Q: The target is a death-on-curing family toxin from a type II toxin-antitoxin system of Halobacteria: MESVLQYVSEGFFGEVPETVHEKAVHLMRLLVADHPFVDGNKRTALRTVVVFYMLNGYLFDYGDEIRALLHRFATDEAAVDIQTAVIYFRACARRN

The starting binder is a nanobody: QVQLQESGGGLVQAGGSLRLSCAASGNISGINIMGWYRQAPGKERELVAGITSGGNTDYADSVKGRFTISRDNAKNTVYLQMNSLKPEDTAVYYCAVKSLVGGRSRPSGDYWGQGTQVTVSS

Where do they meet?

A: Every structure and binding effect described here is a computational prediction, not a measurement. Numbering is sequential along each chain; residues mentioned between 61 and 94 are the target's, and all others are the binder's.

The site is mostly helical. In CDR1, Ile31 rests against Glu65 and Ala68, and Ile33 against Ile87 and Tyr88. In CDR2, Thr52 touches Tyr88, Asn56 hydrogen-bonds to the Asp61 backbone, and Asp58 forms a salt bridge with Arg90. In CDR3, Leu100 lies against Thr84, Ala85 and Tyr88, while Val101 meets Leu69 and Arg72.

Q: Predict the consequence of I33V and V101I for target engagement.

A: Probably much stronger engagement, so this candidate becomes the parent, the design that further changes build on. The smaller Val33 keeps the target's Ile87 and Tyr88, while the longer Ile101 trades Leu69 for Ala68 and retains Arg72. Elsewhere, Ile31 gains Tyr88, and Ser53 and the Gly54 backbone gain hydrogen bonds to Glu65. The loops may settle more snugly, though neither change can be credited alone.

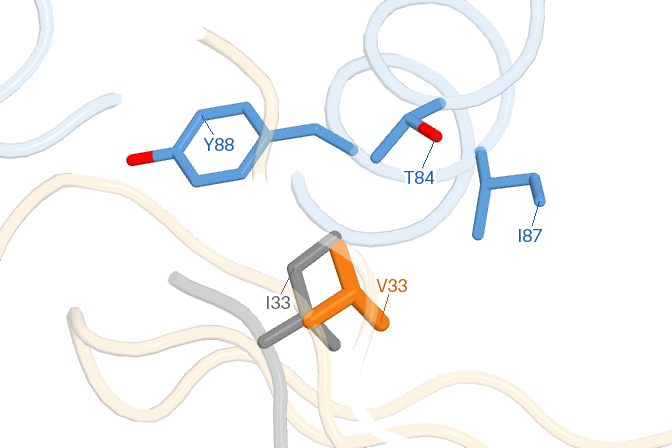
I33V beside target Thr84, Ile87 and Tyr88, with the old side chain gray, the new one orange and target residues blue. Only one of the repeated predictions is pictured each time, with dashes for its possible hydrogen bonds; only those that persist from model to model count as bonds in the text.

Q: What do S53N and L100D do to binding?

A: They greatly weaken predicted binding. In the parent, Ser53 bonds to Glu65 and Leu100 covers Thr84, Ala85 and Tyr88. The candidate has no reliable placement, perhaps because burying a charged aspartate against that patch is costly.

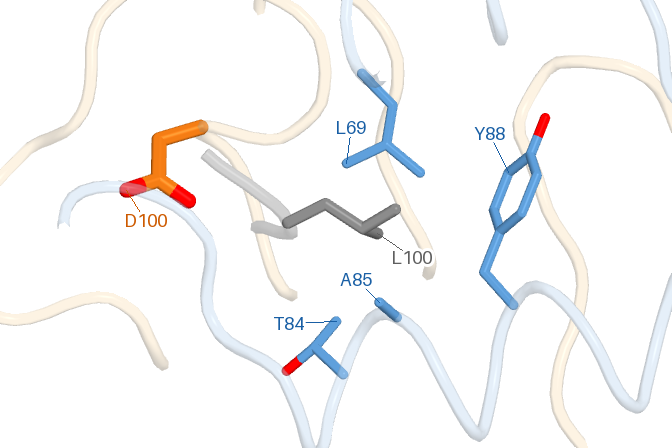
L100D overlaid on the parent's pose, near target Leu69, Thr84, Ala85 and Tyr88.

Q: By your best estimate, do N56M and L100S strengthen, weaken or preserve binding?

A: They weaken it greatly, by this estimate, and no dependable bound arrangement emerges. Methionine cannot reproduce Asn56's hydrogen bonds to the target's Asp61 and Arg94, and serine offers little of Leu100's nonpolar surface. Either loss could be responsible.

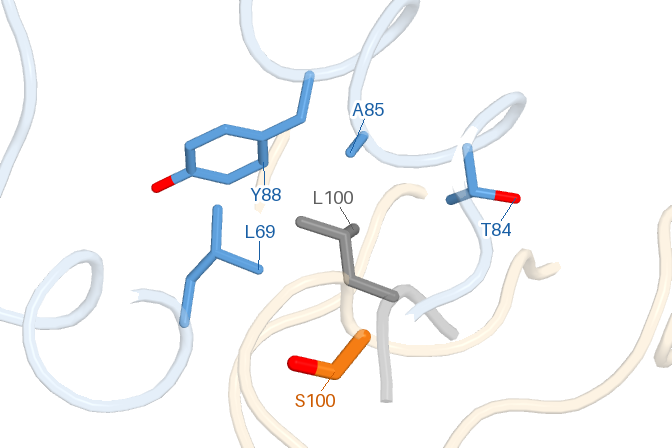
L100S overlaid on the parent's pose, near target Leu69, Thr84, Ala85 and Tyr88.

Q: What happens when the binder carries T57Y, I101W and G102L?

A: Binding probably deteriorates. Trp101 adds the target's Leu69 and Val80 to its contacts, and Leu102 lies along Ala79, Val80 and Asp81. However, backbone hydrogen bonds from position 57 to Arg94 and from 102 to Arg72 disappear. The extra bulk apparently fails to compensate.

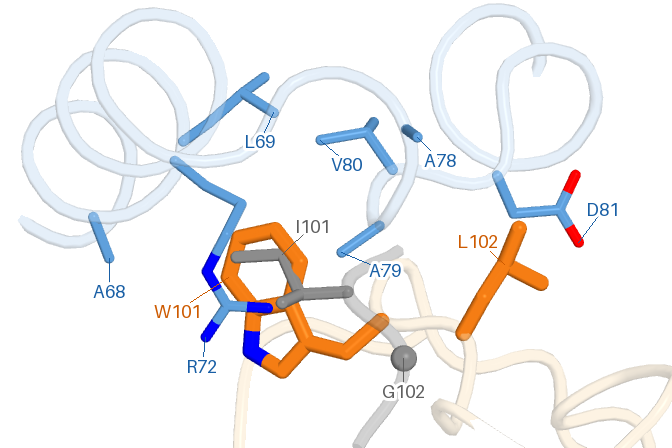
I101W and G102L among target Leu69, Arg72, Ala79, Val80 and Asp81.

Q: How do L100I and I101L look for binding?

A: Poor; predicted binding deteriorates. Ile100 keeps leucine's partners, and Leu101 adds the target's Leu69 to Ala68 and Arg72. The contacts do not explain the decline.

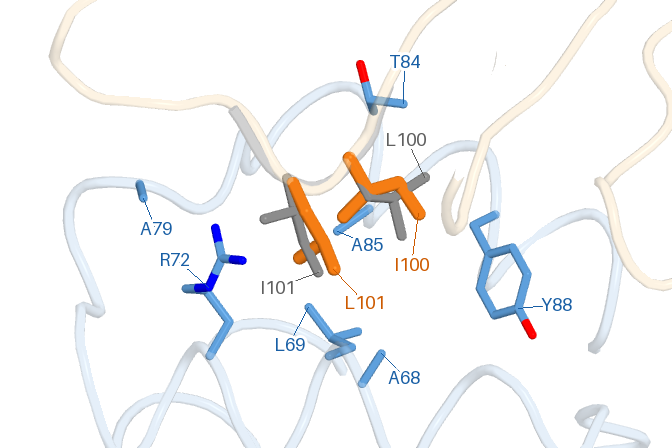
L100I and I101L beside target Ala68, Leu69, Arg72, Thr84 and Tyr88.

Q: Give a verdict on T52Q and T57N: tighter, looser, or same binding?

A: Much looser, as modelled, with the binder's position uncertain. The parent's Thr52 touches Tyr88, and its Thr57 backbone bonds to Arg94. The longer glutamine may not fit beside that aromatic ring.

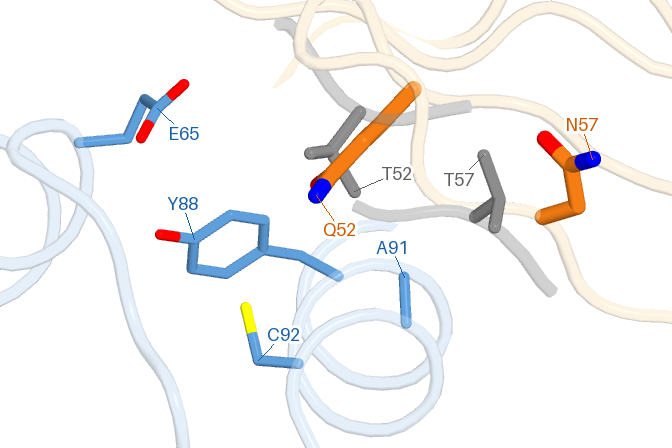
T52Q and T57N near target Glu65, Tyr88, Ala91 and Cys92.

Q: What consequence do you predict for T52K and T57E?

A: Probably far weaker engagement, with no trustworthy complex to inspect. Both threonines give way to long, charged side chains. Lysine, like glutamine, may be too long for the spot against the target's Tyr88, but position 57 changes in both candidates too.

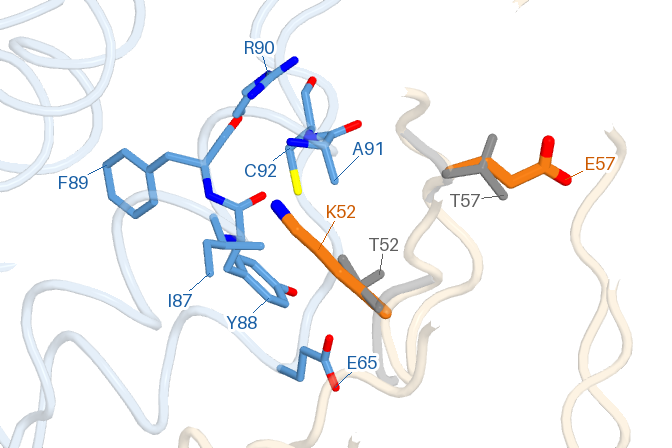
T52K and T57E overlaid on the parent's pose, near target Glu65, Tyr88, Arg90 and Ala91.

Q: What do V33T, N56E and L100H do to binding?

A: They are expected to weaken it sharply, leaving the pose unresolved. Threonine and histidine bring polarity to nonpolar contacts around the target's Tyr88. Glutamate cannot donate Asn56's hydrogen bond to the Asp61 backbone. Any of these might contribute.

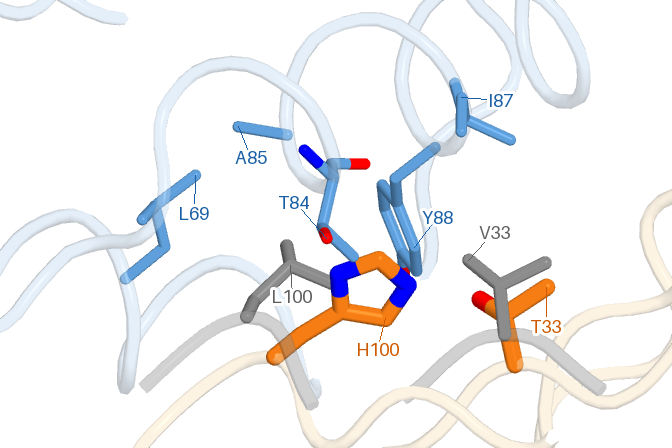
L100H and V33T overlaid on the parent's pose, near target Thr84, Ile87 and Tyr88.

Q: Would you estimate that S99F, I101T and S105G strengthen, weaken or preserve binding?

A: They strengthen it, by this estimate, and all three enter the new parent. Phe99 only grazes the target's Asp81 and Thr84, as serine does. Thr101 keeps Arg72 and exchanges Ala68 for Val80, while position 105 has no lasting contact either way. Gly102 loses a backbone bond to Ala79, and Arg104 approaches the similarly charged Arg72, so the contacts leave the gain unexplained.

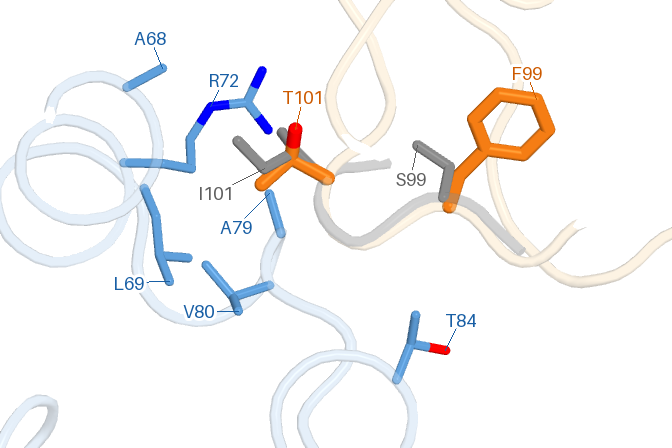
I101T and S99F beside target Ala68, Arg72, Val80 and Thr84.

Q: What happens to binding with S53R and L100K?

A: It probably deteriorates severely, and no convincing pose appears. Arginine might seem a good partner for the target's Glu65, but it replaces Ser53's compact hydrogen bond. Lysine brings charge where Leu100 nestles among Leu69, Thr84, Ala85 and Tyr88, a likely mismatch.

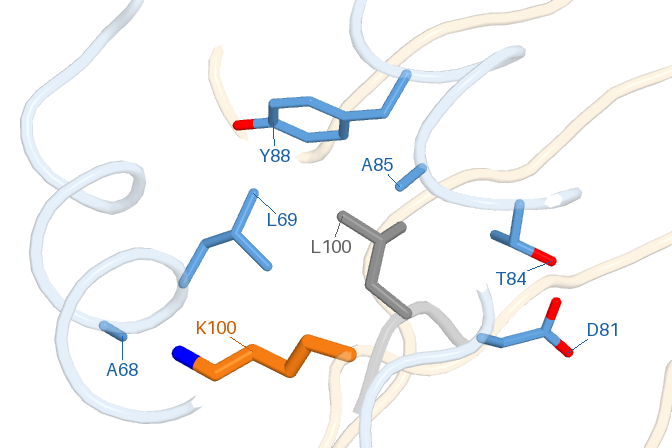
L100K overlaid on the parent's pose, near target Leu69, Asp81, Ala85 and Tyr88.

Q: How do N56I, T57E and D110R look?

A: Very poor; predicted binding falls steeply, with no settled placement. Arg110 could in principle relieve the repulsion between Asp110 and the target's Asp81. But isoleucine cannot make Asn56's bond to Asp61, and Glu57 adds charge where threonine brushes Ala91, so any benefit may be masked.

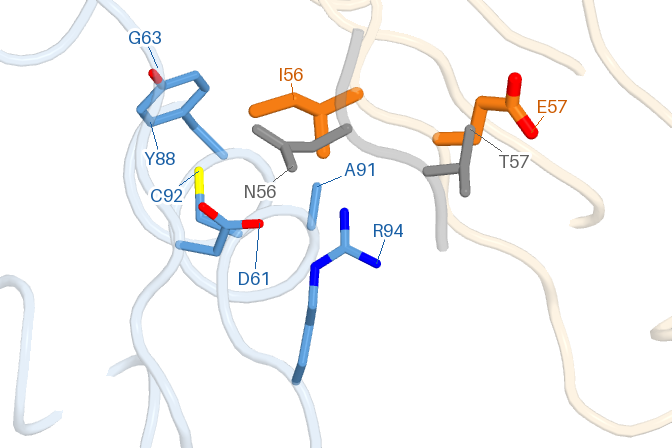
N56I and T57E near target Asp61, Ala91, Cys92 and Arg94.

Q: Your verdict on S53K, T57W and D58Y: tighter, looser, or the same?

A: Looser, by prediction. Trp57 gains a backbone bond with the target's Ala91, but Tyr58 replaces the Arg90 salt bridge with a hydrogen bond. Lys53 merely skims Glu65, and both 53 and Gly54 lose their bonds to it. These polar losses plausibly outweigh the gain.

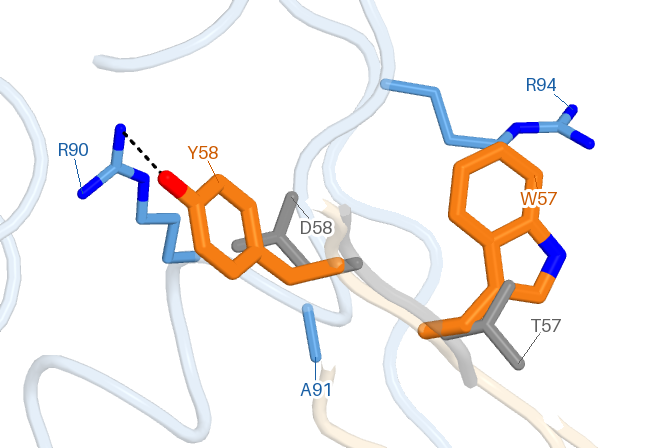
D58Y and T57W beside target Arg90, Ala91 and Arg94.

Q: Predict how S53I and F99G affect engagement.

A: Probably much weaker engagement. Ile53 has no hydroxyl and loses the target's Glu65, while position 99 stays marginal. Ile31 leaves Tyr88 and Thr101 leaves Val80, although CDR3 gains backbone bonds to Asp76 and Ala79. The missing serine bond or a more flexible loop could be the cause.

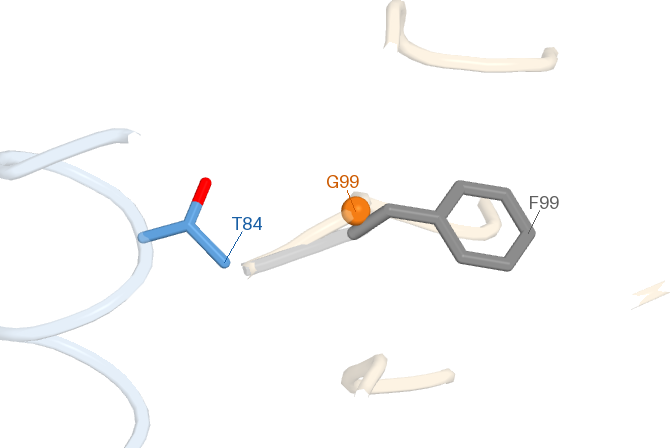
F99G beside target Thr84.

Q: What do L100F and R106Y do to binding?

A: They weaken computed binding greatly, and the docking becomes uncertain. Tyr106 removes a positive charge near the target's Arg72, which seems harmless. Phenylalanine keeps position 100 nonpolar, but its rigid ring may not fit leucine's space between Leu69 and Tyr88.

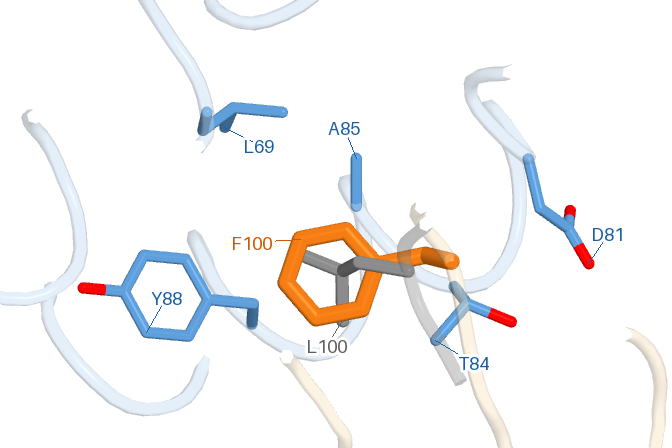
L100F among target Leu69, Asp81, Thr84, Ala85 and Tyr88.

Q: What is your estimate for L100R and T101M: stronger, weaker or preserved binding?

A: Far weaker, by this estimate, with no credible bound pose. Arginine probably suits Leu100's largely nonpolar surroundings badly. Methionine also replaces Thr101 against the target's Arg72 and Val80, and its share cannot be separated.

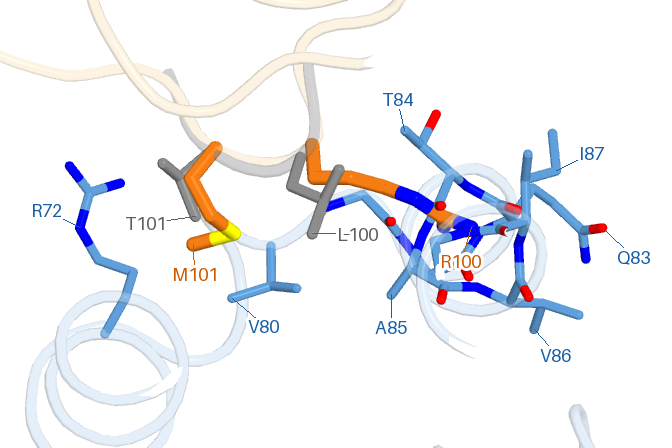
L100R and T101M overlaid on the parent's pose, near target Arg72, Val80, Thr84 and Tyr88.

Q: What happens when the binder carries T101I and G103V?

A: Binding probably improves, making this the parent. The restored Ile101 leaves the target's Val80 and lies against Ala68, Leu69 and Arg72, whose hydrocarbon portions should suit it. Ile31 loses Ala68 and Leu69, and Gly102 loses its Arg72 bond. Position 103 makes no stable contact before or after, though valine might help by restricting the loop.

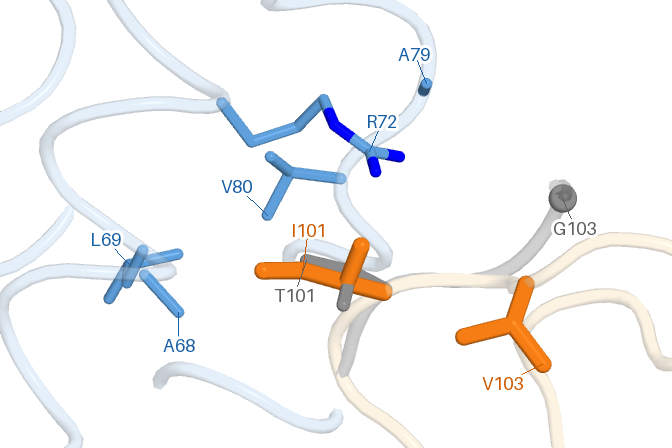
T101I and G103V with target Ala68, Leu69, Arg72 and Val80.

Q: How do V33A and L100V look for binding?

A: Very poor; modelled binding drops sharply. Ala33 loses the target's Tyr88 and scarcely reaches Ile87, while Val100 loses Leu69. Gly102 regains its Arg72 bond, but the shortened side chains probably leave the interface underfilled.

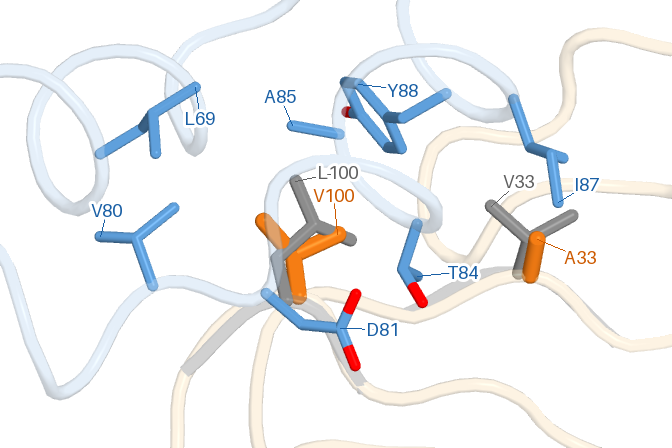
L100V and V33A beside target Leu69, Thr84, Ile87 and Tyr88.

Q: Give a verdict on I31L and G54N: tighter, looser, or the same?

A: Looser, as computed. Leu31 adds the target's Leu69 just as Leu100 loses it. Asn54 touches Gly63 and hydrogen-bonds to Tyr88, but gives up glycine's backbone bond to Glu65. The new contacts seem worth less than the old.

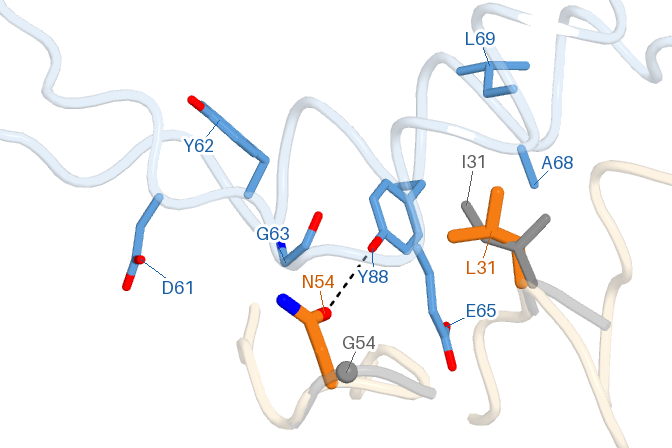
I31L and G54N near target Gly63, Glu65, Leu69 and Tyr88.

Q: Predict the consequence of I31E and N56D.

A: Probably far weaker engagement, without a well-defined pose. The parent's Ile31 touches Glu65 and Tyr88, and its Asn56 bonds to Asp61 and Arg94. Each change would put negative charge beside an acidic target residue, so repulsion is a reasonable explanation.

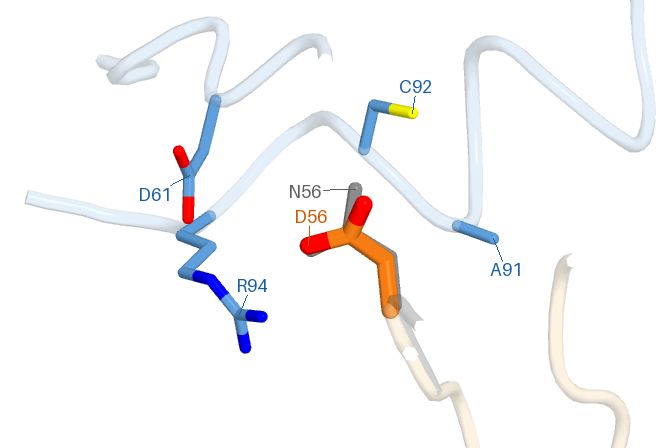
N56D overlaid on the parent's pose, near target Asp61, Ala91, Cys92 and Arg94.

Q: Which design comes out best overall?

A: The parent carrying I33V, S99F, V101I, G103V and S105G. It has a confidently modelled interface and is predicted to bind far better than the start: QVQLQESGGGLVQAGGSLRLSCAASGNISGINVMGWYRQAPGKERELVAGITSGGNTDYADSVKGRFTISRDNAKNTVYLQMNSLKPEDTAVYYCAVKFLIGVRGRPSGDYWGQGTQVTVSS

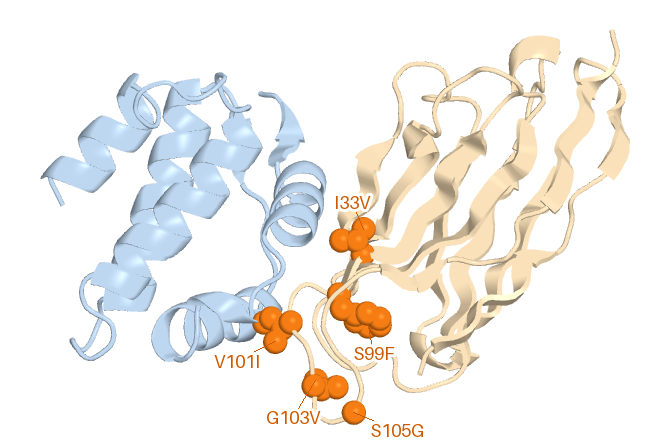
The final complex, with the target pale blue, the binder pale orange and side chains that differ from the start as orange spheres.

Q: What does this target want from a binder?

A: The predictions favor moderately sized aliphatic side chains against its helices: Ile31 and Val33 around the target's Tyr88, Leu100 between Leu69 and Tyr88, and Ile101 along Ala68, Leu69 and Arg72, though threonine is also accommodated at 101. Beside these, they favor a compact, polar CDR2: Thr52 against Tyr88, Ser53 and the Gly54 backbone bonding to Glu65, Asn56 bonding to Asp61 and Arg94, and Asp58 pairing with Arg90.

They disfavor changing Leu100's shape or polarity, shrinking 33 to alanine, enlarging 52 to 54, replacing Asn56 or Thr57, crowding 101 and 102, and placing acids near the target's Asp61 and Glu65. Every candidate combines changes, so these preferences for single positions remain inferences.